Student: Which surface of archaeal translation initiation factor 1A does this nanobody cover?

The target: MPRRKKHGDSGPKKIRIARARNGEVYGVVLRMLGNSRLKVYCFDGKVRNARIRGKLVKRMWIREEDVVIVSPWEFQDDKADIVYRYTRSQVSWLQRKGYIPHNYLEEMFDQL

The starting nanobody: QWQLVESGGGLVQAGGSLRLSCTASGFTISTYFLGWYRQTAGNEREWVALITPIGTTGYADSVKGRFTISRDNAKNTVYLQMNSLKPEDTAVYYCTAAGVIDEDNDVLQYWGQGTPVTVSS

Predicted starting complex, target first:
Amino acid sequence: MPRRKKHGDSGPKKIRIARARNGEVYGVVLRMLGNSRLKVYCFDGKVRNARIRGKLVKRMWIREEDVVIVSPWEFQDDKADIVYRYTRSQVSWLQRKGYIPHNYLEEMFDQL
Amino acid sequence: QWQLVESGGGLVQAGGSLRLSCTASGFTISTYFLGWYRQTAGNEREWVALITPIGTTGYADSVKGRFTISRDNAKNTVYLQMNSLKPEDTAVYYCTAAGVIDEDNDVLQYWGQGTPVTVSS
């Protein structure tokens, strides 16, 4: 099994933030669909079909309920690419700093 | 065709325990987020607990440590174990299920009819 250096999550001192200028949004994984596809509840209120792109497929172990950054497709806003996956400690940091809702699962449940 | 039916409510003295059950028919709960809300007269429904398809739980601060939500997918049932009950827990308790339809990004949400719980002092 090949080992690769982790990309973008070297520790709690530097945490990737969604780039609003590029249309990126935060979300939580609702369901794994197989074939590198997944449904994501995005914190802009939309559910999107997301994919894990080429070079990230083997390095990004995404599970249901992971918090992610997605990049919606320009002409199909209900579809997106996965950009980043957070660890649990990084999710806690994002919550404390106000980048994502503190009770995002509860808010998702209420919005449904 | 689709329904959620709560049971297990009733009258209990403060400090007592009750176990609420909510059984789904017409759909399987395995991929649904499940939860309990409660409502007192003259107030909006308030969230009590949730449990996700993979078993992650969340609780309102007012019930943490006293209430436990669980699911049994084989019985198509969600439970709320309520311990150390207080008079302020008196309410009608509703179970709910929410999920995303596979072929669309539409969300389905179902509500039960409610089961009353009265906690006497």
């Amino acid at each position: 099994m090949p080992r690769r250096k982790k990309h973008g999550d070297s520790g709690p001192k530097k945490i990737r933030i969604a780039r609003a200028r590029n249309g990126e949004v935060y979300g939580v994984v609702l369901r794994m669909l197989g074939n590198s596809r997944l449904k994501v509840y995005c914190f802009d209120g939309k559910v999107r079909n997301a994919r894990i792109r080429g070079k990230l497929v083997k390095r990004m172990w995404i599970r249901e309920e992971d918090v992610v950054i997605v990049s919606p497709w320009e002409f199909q806003d209900d579809k997106a690419d996965i950009v980043y996956r957070y660890t649990r400690s990084q999710v806690s940091w994002l919550q404390r700093k106000g980048y994502i809702p503190h009770n995002y699962l509860e808010e998702m449940f209420d919005q449904l | 065709q689709w329904q959620l039916v709560e049971s297990g409510g009733g009258l209990v003295q403060a400090g007592g325990s009750l176990r609420l059950s909510c059984t789904a028919s017409g759909f399987t709960i395995s991929t649904y987020f499940l939860g309990w809300y409660r409502q007192t007269a003259g107030n909006e429904r308030e969230w009590v607990a949730l449990i996700t398809p993979i078993g992650t739980t969340g609780y309102a601060d007012s019930v943490k440590g006293r209430f436990t939500i669980s699911r049994d997918n084989a019985k198509n049932t969600v439970y709320l174990q309520m311990n150390s009950l207080k008079p302020e827990d008196t309410a009608v308790y509703y179970c709910t299920a929410a999920g995303v339809i596979d072929e669309d990004n539409d969300v389905l949400q179902y509500w039960g009819q409610g089961t009353p719980v009265t906690v006497s002092s």

Tutor: It covers several strands and a helix near the target's C terminus. Every structure and outcome here is a computed prediction rather than an experimental result. Numbering runs sequentially along each chain, without an antibody scheme. The binder's Phe33, Tyr37, Leu50, Thr96 and Ala98 surround the target's helical Phe109. CDR2 meets the target's Glu65, while CDR3 reaches its Arg31, Lys39 and Leu112.

Student: Would the nanobody bind better or worse with methionine in place of Val100?

Tutor: Worse, by prediction. This CDR3 valine rests against the target's Lys39, whereas the mutant has no reliably modelled binding position. A longer side chain may fit poorly, but there are no contacts to confirm that. Valine stays.

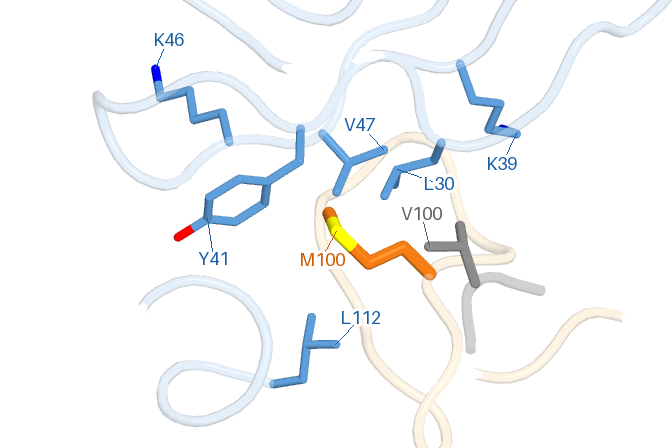
Methionine (orange) in place of Val100 (gray), overlaid on the earlier design's pose, with target residues including Leu30, Lys39 and Val47 in blue. Each close-up shows one of several predicted models, with close polar atoms joined by dashes; the text counts only contacts that most of the models share.

Student: Does threonine in place of Asp104 make it a weaker binder?

Tutor: No, a far stronger one is predicted. The CDR3 aspartate only grazes the target's Lys39, while threonine makes a backbone hydrogen bond to it. The binder's Asp102 gains packing against the target's Arg31, although its Thr31 loses a hydrogen bond there. Threonine may help the loop settle against the strands. This becomes the running best.

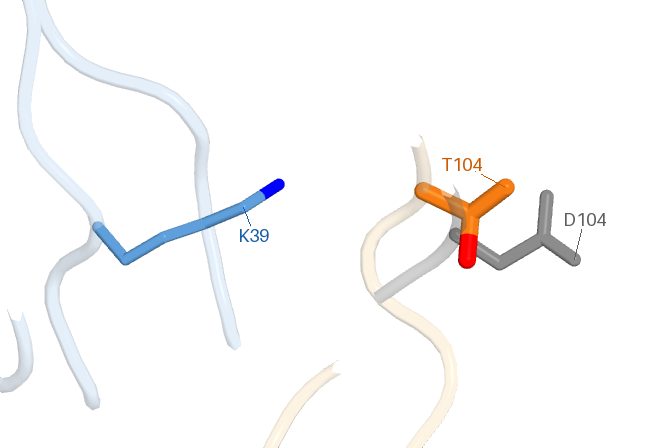
Threonine in place of Asp104, with the target's Lys39.

Student: Is leucine in place of Ala98 a favourable replacement?

Tutor: Yes, it is predicted to be favourable. This CDR3 alanine touches the target's Phe109 and Leu112, and leucine reaches Met108 as well. It probably fills the hydrophobic patch more fully, even though the binder's Trp47 and Val100 each lose a contact. Leu98 is carried forward.

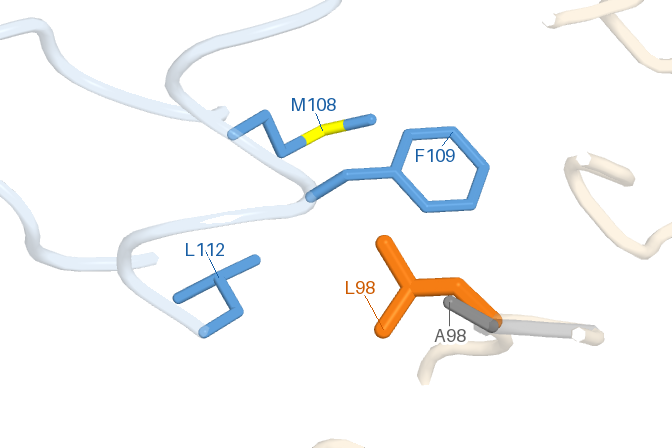
Leucine in place of Ala98, with the target's Met108, Phe109 and Leu112.

Student: Does isoleucine in place of Leu98 compromise binding relative to the running best?

Tutor: Yes, it compromises predicted binding. Like alanine, isoleucine touches the target's Phe109 and Leu112 but misses Met108. It branches closer to the backbone than leucine, so shape seems to matter alongside hydrophobicity. Leucine stays.

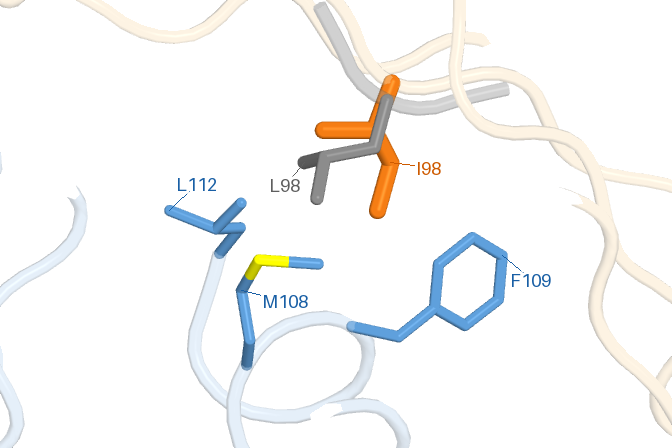
Isoleucine in place of Leu98, with the target's Met108, Phe109 and Leu112.

Student: Where does the mutant with aspartate in place of Thr52 land?

Tutor: Far below the running best in the predictions. Thr52, in CDR2, lies against the target's Glu65 and hydrogen-bonds to it, while the mutant cannot be placed with confidence. Aspartate removes a hydroxyl donor and would put a negative charge beside another, which plausibly explains the loss.

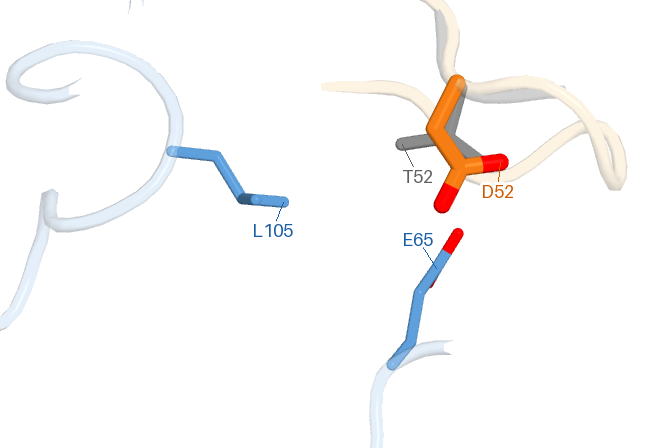
Aspartate in place of Thr52, overlaid on the earlier design's pose, with the target's Glu65 and Leu105.

Student: With tyrosine in place of Asp102, is the nanobody expected to keep, gain or lose binding?

Tutor: It is expected to lose binding. This CDR3 aspartate forms a salt bridge with the target's Arg31, a backbone hydrogen bond with Lys39, and packing contacts with Arg31 and Leu33. Tyrosine retains only the Leu33 contact, so its ring appears a poor exchange for those polar interactions.

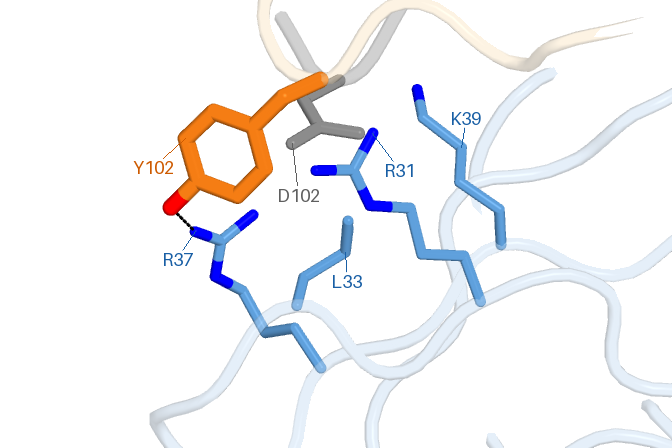
Tyrosine in place of Asp102, with the target's Arg31, Leu33, Arg37 and Lys39.

Student: Would binding be better or worse with arginine in place of Gly55?

Tutor: Neither, it is predicted to be similar. This CDR2 position makes no lasting contact with the target as glycine or arginine, so the added charge apparently finds no partner. The running best keeps glycine.

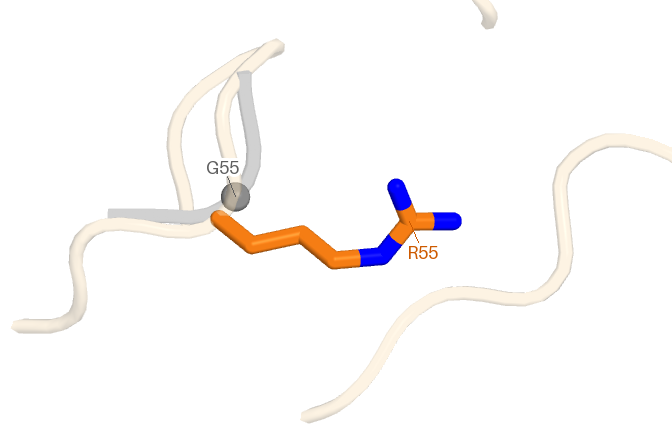
Arginine in place of Gly55, with no target residue near enough to draw.

Student: Does tyrosine in place of Thr52 weaken binding?

Tutor: Yes, predicted binding is far weaker. Threonine has its hydrogen bond to the target's Glu65, but tyrosine yields no dependable arrangement of the complex. Tyrosine also carries a hydroxyl, though at the end of a bulky ring, probably too far out to serve the same role.

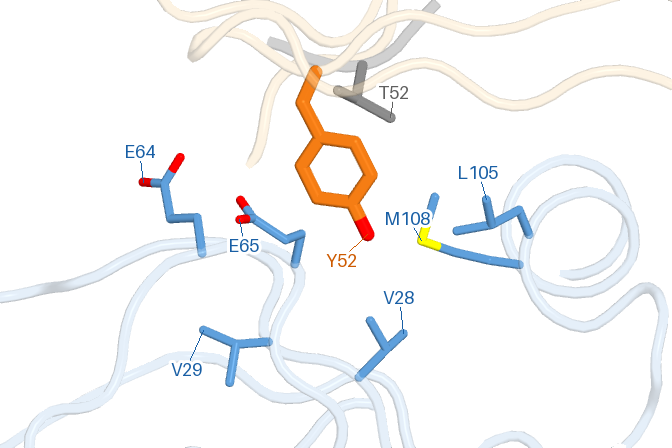
Tyrosine in place of Thr52, with target residues including Glu65, Leu105 and Met108.

Student: Is arginine in place of Gly58 favourable for binding?

Tutor: Yes, the predictions favour it. Glycine has no stable contact here, while arginine extends from CDR2 to lie against the target's Glu106 and form a salt bridge, the likely source of the gain. Nearby, the binder's Trp47 regains the target's Phe109, and its Leu50 loses the target's Leu105. Arg58 joins the running best.

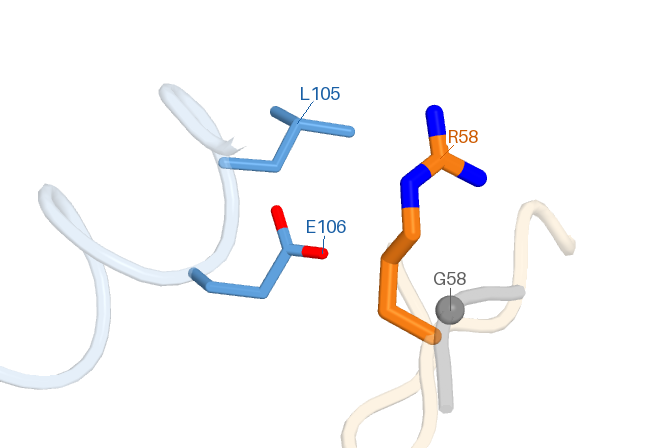
Arginine in place of Gly58, with the target's Leu105 and Glu106.

Student: Does arginine in place of Ile54 compromise binding?

Tutor: Yes, as modelled it does. This CDR2 isoleucine sits against the target's Glu64 and Glu65. Arginine gains a salt bridge with the target's Asp66 and a hydrogen bond to the Glu64 backbone, but approaches its Arg63 and Arg88. Repulsion may offset those gains, and the binder's Trp47, Ile101 and Asp102 also lose contacts.

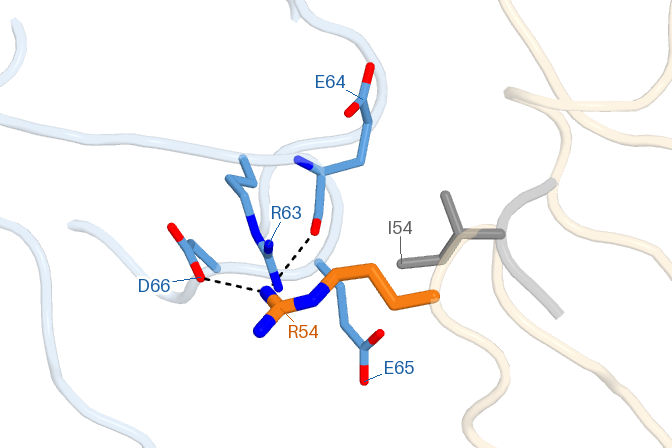
Arginine in place of Ile54, with the target's Arg63, Glu64, Glu65 and Asp66.

Student: Where does histidine in place of Ile54 land relative to the running best?

Tutor: Below it, by prediction. Histidine still touches both target glutamates and adds a backbone hydrogen bond to Glu65. Yet despite some new packing elsewhere, the binder's Trp47, Ile101 and Asp102 lose the same contacts as with arginine. Both replacements may shift how the nanobody sits, and isoleucine stays.

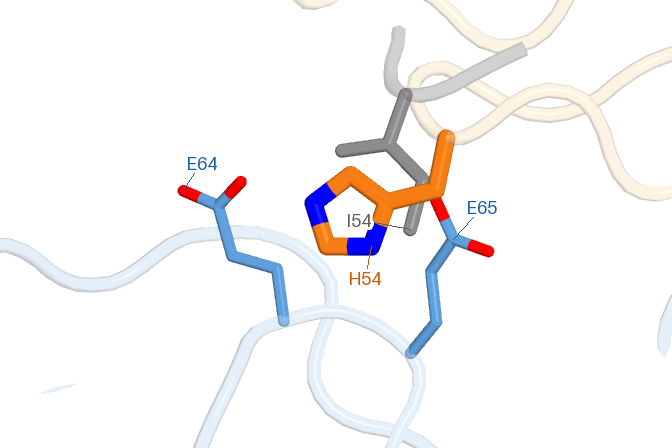
Histidine in place of Ile54, with the target's Glu64 and Glu65.

Student: Should the mutant with asparagine in place of Thr104 keep, gain or lose binding?

Tutor: A loss is expected. Asparagine gives up the backbone hydrogen bond to the target's Lys39, as does the binder's Ile101, and its Asp102 loses the salt bridge to the target's Arg31. Since aspartate also trails threonine here, threonine's branched shape may support this whole stretch of CDR3.

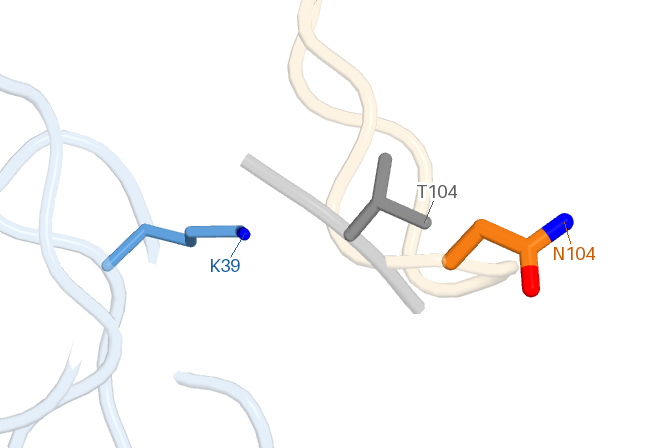
Asparagine in place of Thr104, with the target's Lys39.

Student: Does leucine in place of Thr52 make a weaker binder?

Tutor: Yes, a much weaker one in the predictions. Leucine touches the target's Glu65 and Leu105, but its side chain cannot donate threonine's hydrogen bond. Together with aspartate and tyrosine, it suggests that this position needs a small residue with a well-placed hydroxyl.

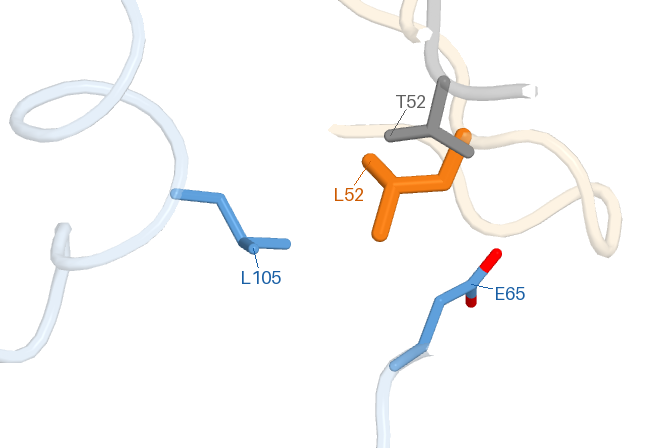
Leucine in place of Thr52, with the target's Glu65 and Leu105.

Student: Is phenylalanine in place of Thr56 a favourable change?

Tutor: No, it is computed to be unfavourable. This CDR2 position trades a hydrogen bond to the target's Glu65 for packing against Leu105, while the binder's Trp47 loses touch with the target's Phe109. The new contacts apparently fail to repay those losses, so threonine stays.

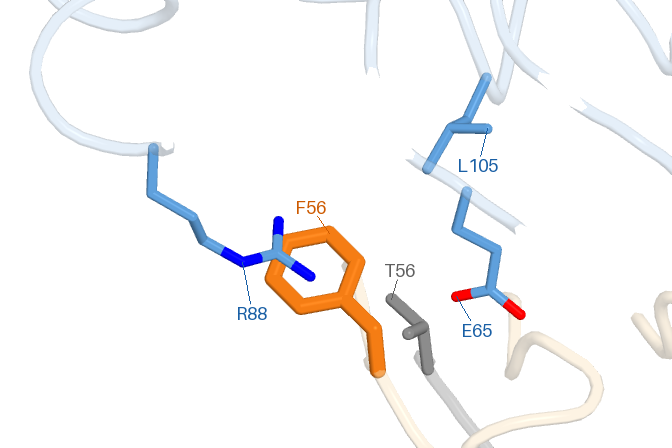
Phenylalanine in place of Thr56, with the target's Glu65, Arg88 and Leu105.

Student: Does arginine in place of the binder's Gln109 compromise binding?

Tutor: No, it is a predicted improvement. This CDR3 glutamine only brushes the target's Leu112, whereas arginine hydrogen-bonds to the backbone of the target's Phe109 and Leu112. The C-terminal end of a helix exposes carbonyl oxygens, which probably suit a long, positively charged donor. This is the new running best.

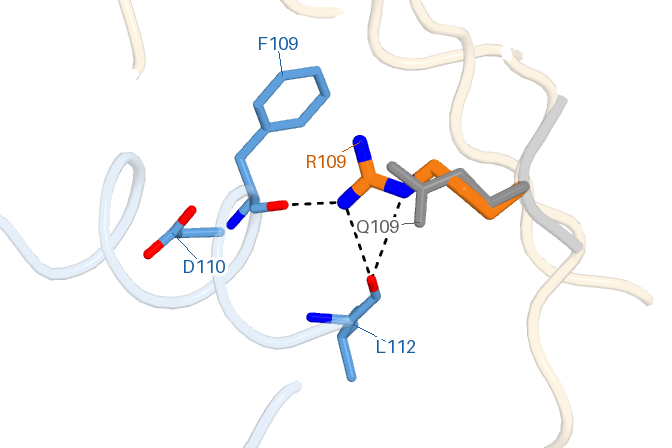
Arginine in place of Gln109, with the target's Phe109, Asp110 and Leu112.

Student: Where does the mutant with isoleucine in place of Gly35 land?

Tutor: Far below the running best, as modelled. This CDR1 glycine scarcely meets the target's Phe109. Isoleucine presses against that ring, but the binder's Trp47 and Leu50 lose contact with it, and its Arg58 loses the salt bridge to the target's Glu106. Glycine seems to leave room that the ring needs.

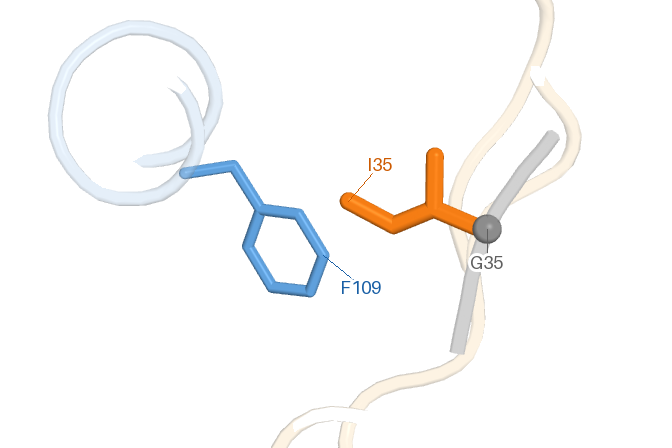
Isoleucine in place of Gly35, with the target's Phe109.

Student: With leucine in place of the binder's Phe33, is binding kept, gained or lost?

Tutor: It is expected to be kept. At this CDR1 position, leucine loses the target's Leu30 but still touches its Met108 and Phe109, which may be the contacts that matter more. With no clear gain, phenylalanine stays.

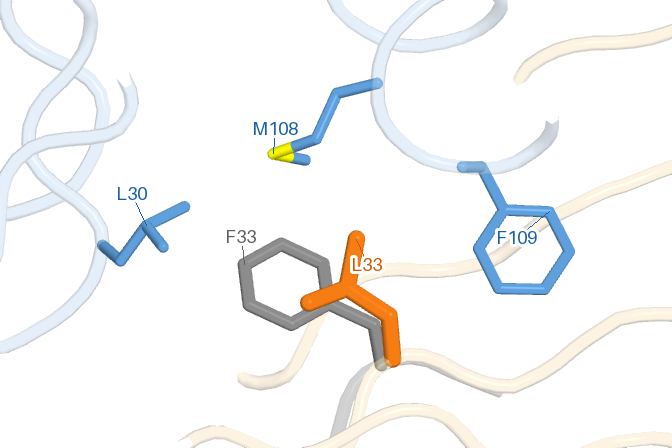
Leucine in place of Phe33, with the target's Leu30, Met108 and Phe109.

Student: Now that the binder carries Arg109, would it bind better or worse with phenylalanine in place of Thr56?

Tutor: Neither, predicted binding is similar. The hydrogen bond to the target's Glu65 disappears again, but the ring now lies against its Arg88, and the binder's Trp47 keeps its contacts. That may soften the cost, though the contacts do not explain why the ring settles differently. Threonine stays.

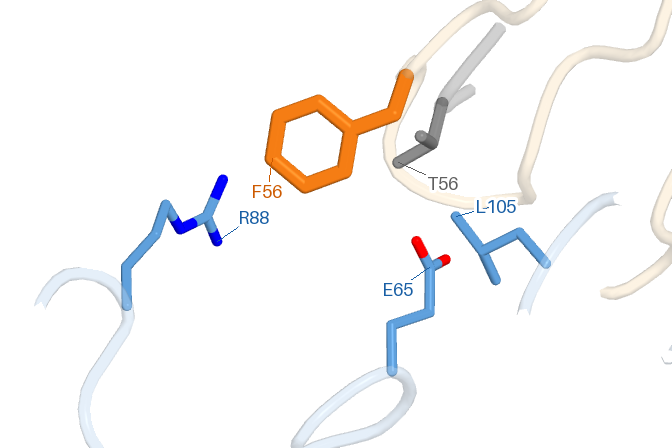
Phenylalanine in place of Thr56, shown with the target's Glu65, Arg88 and Leu105.

Student: Which design is best overall?

Tutor: The one combining Arg58, Leu98, Thr104 and Arg109. Its predicted binding is far better than the starting nanobody's, and its interface is modelled with confidence.

Its sequence: QWQLVESGGGLVQAGGSLRLSCTASGFTISTYFLGWYRQTAGNEREWVALITPIGTTRYADSVKGRFTISRDNAKNTVYLQMNSLKPEDTAVYYCTALGVIDETNDVLRYWGQGTPVTVSS

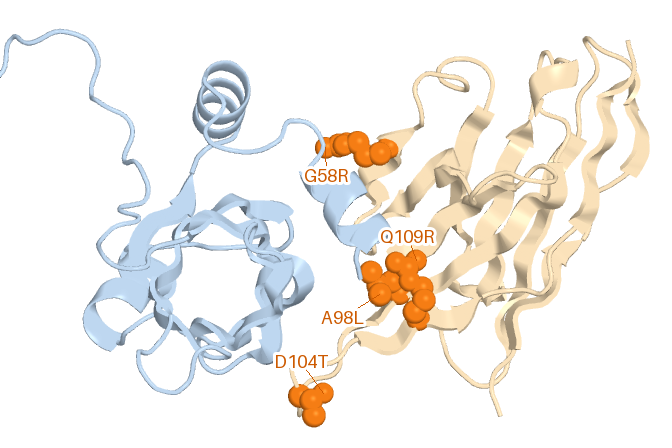
The whole final complex, with the target pale blue, the binder pale orange and the side chains that differ from the start as orange spheres.

Student: What does this target want from a binder?

Tutor: The predictions favour a hydrophobic cradle for the target's Phe109, built from the binder's Phe33, Tyr37, Trp47, Leu50, Thr96 and Leu98, with Gly35 leaving space. Leucine is tolerated at binder position 33 and preferred to alanine or isoleucine at 98. Around that cradle, they favour arginine at 58 for the target's Glu106, and at 109 for the backbone at the helix end.

In CDR2, they strongly favour Thr52 as a small hydrogen-bond donor to the target's Glu65, with Ile54 packing alongside and Thr56 mattering less consistently. In CDR3, they favour compact Val100, acidic Asp102 near the target's Arg31, and Thr104 for its backbone bond to the target's Lys39.

They argue against bulk at binder position 35, acidic or large residues at 52, and arginine or histidine at 54. An added contact seems to help only when the rest of the interface stays largely seated.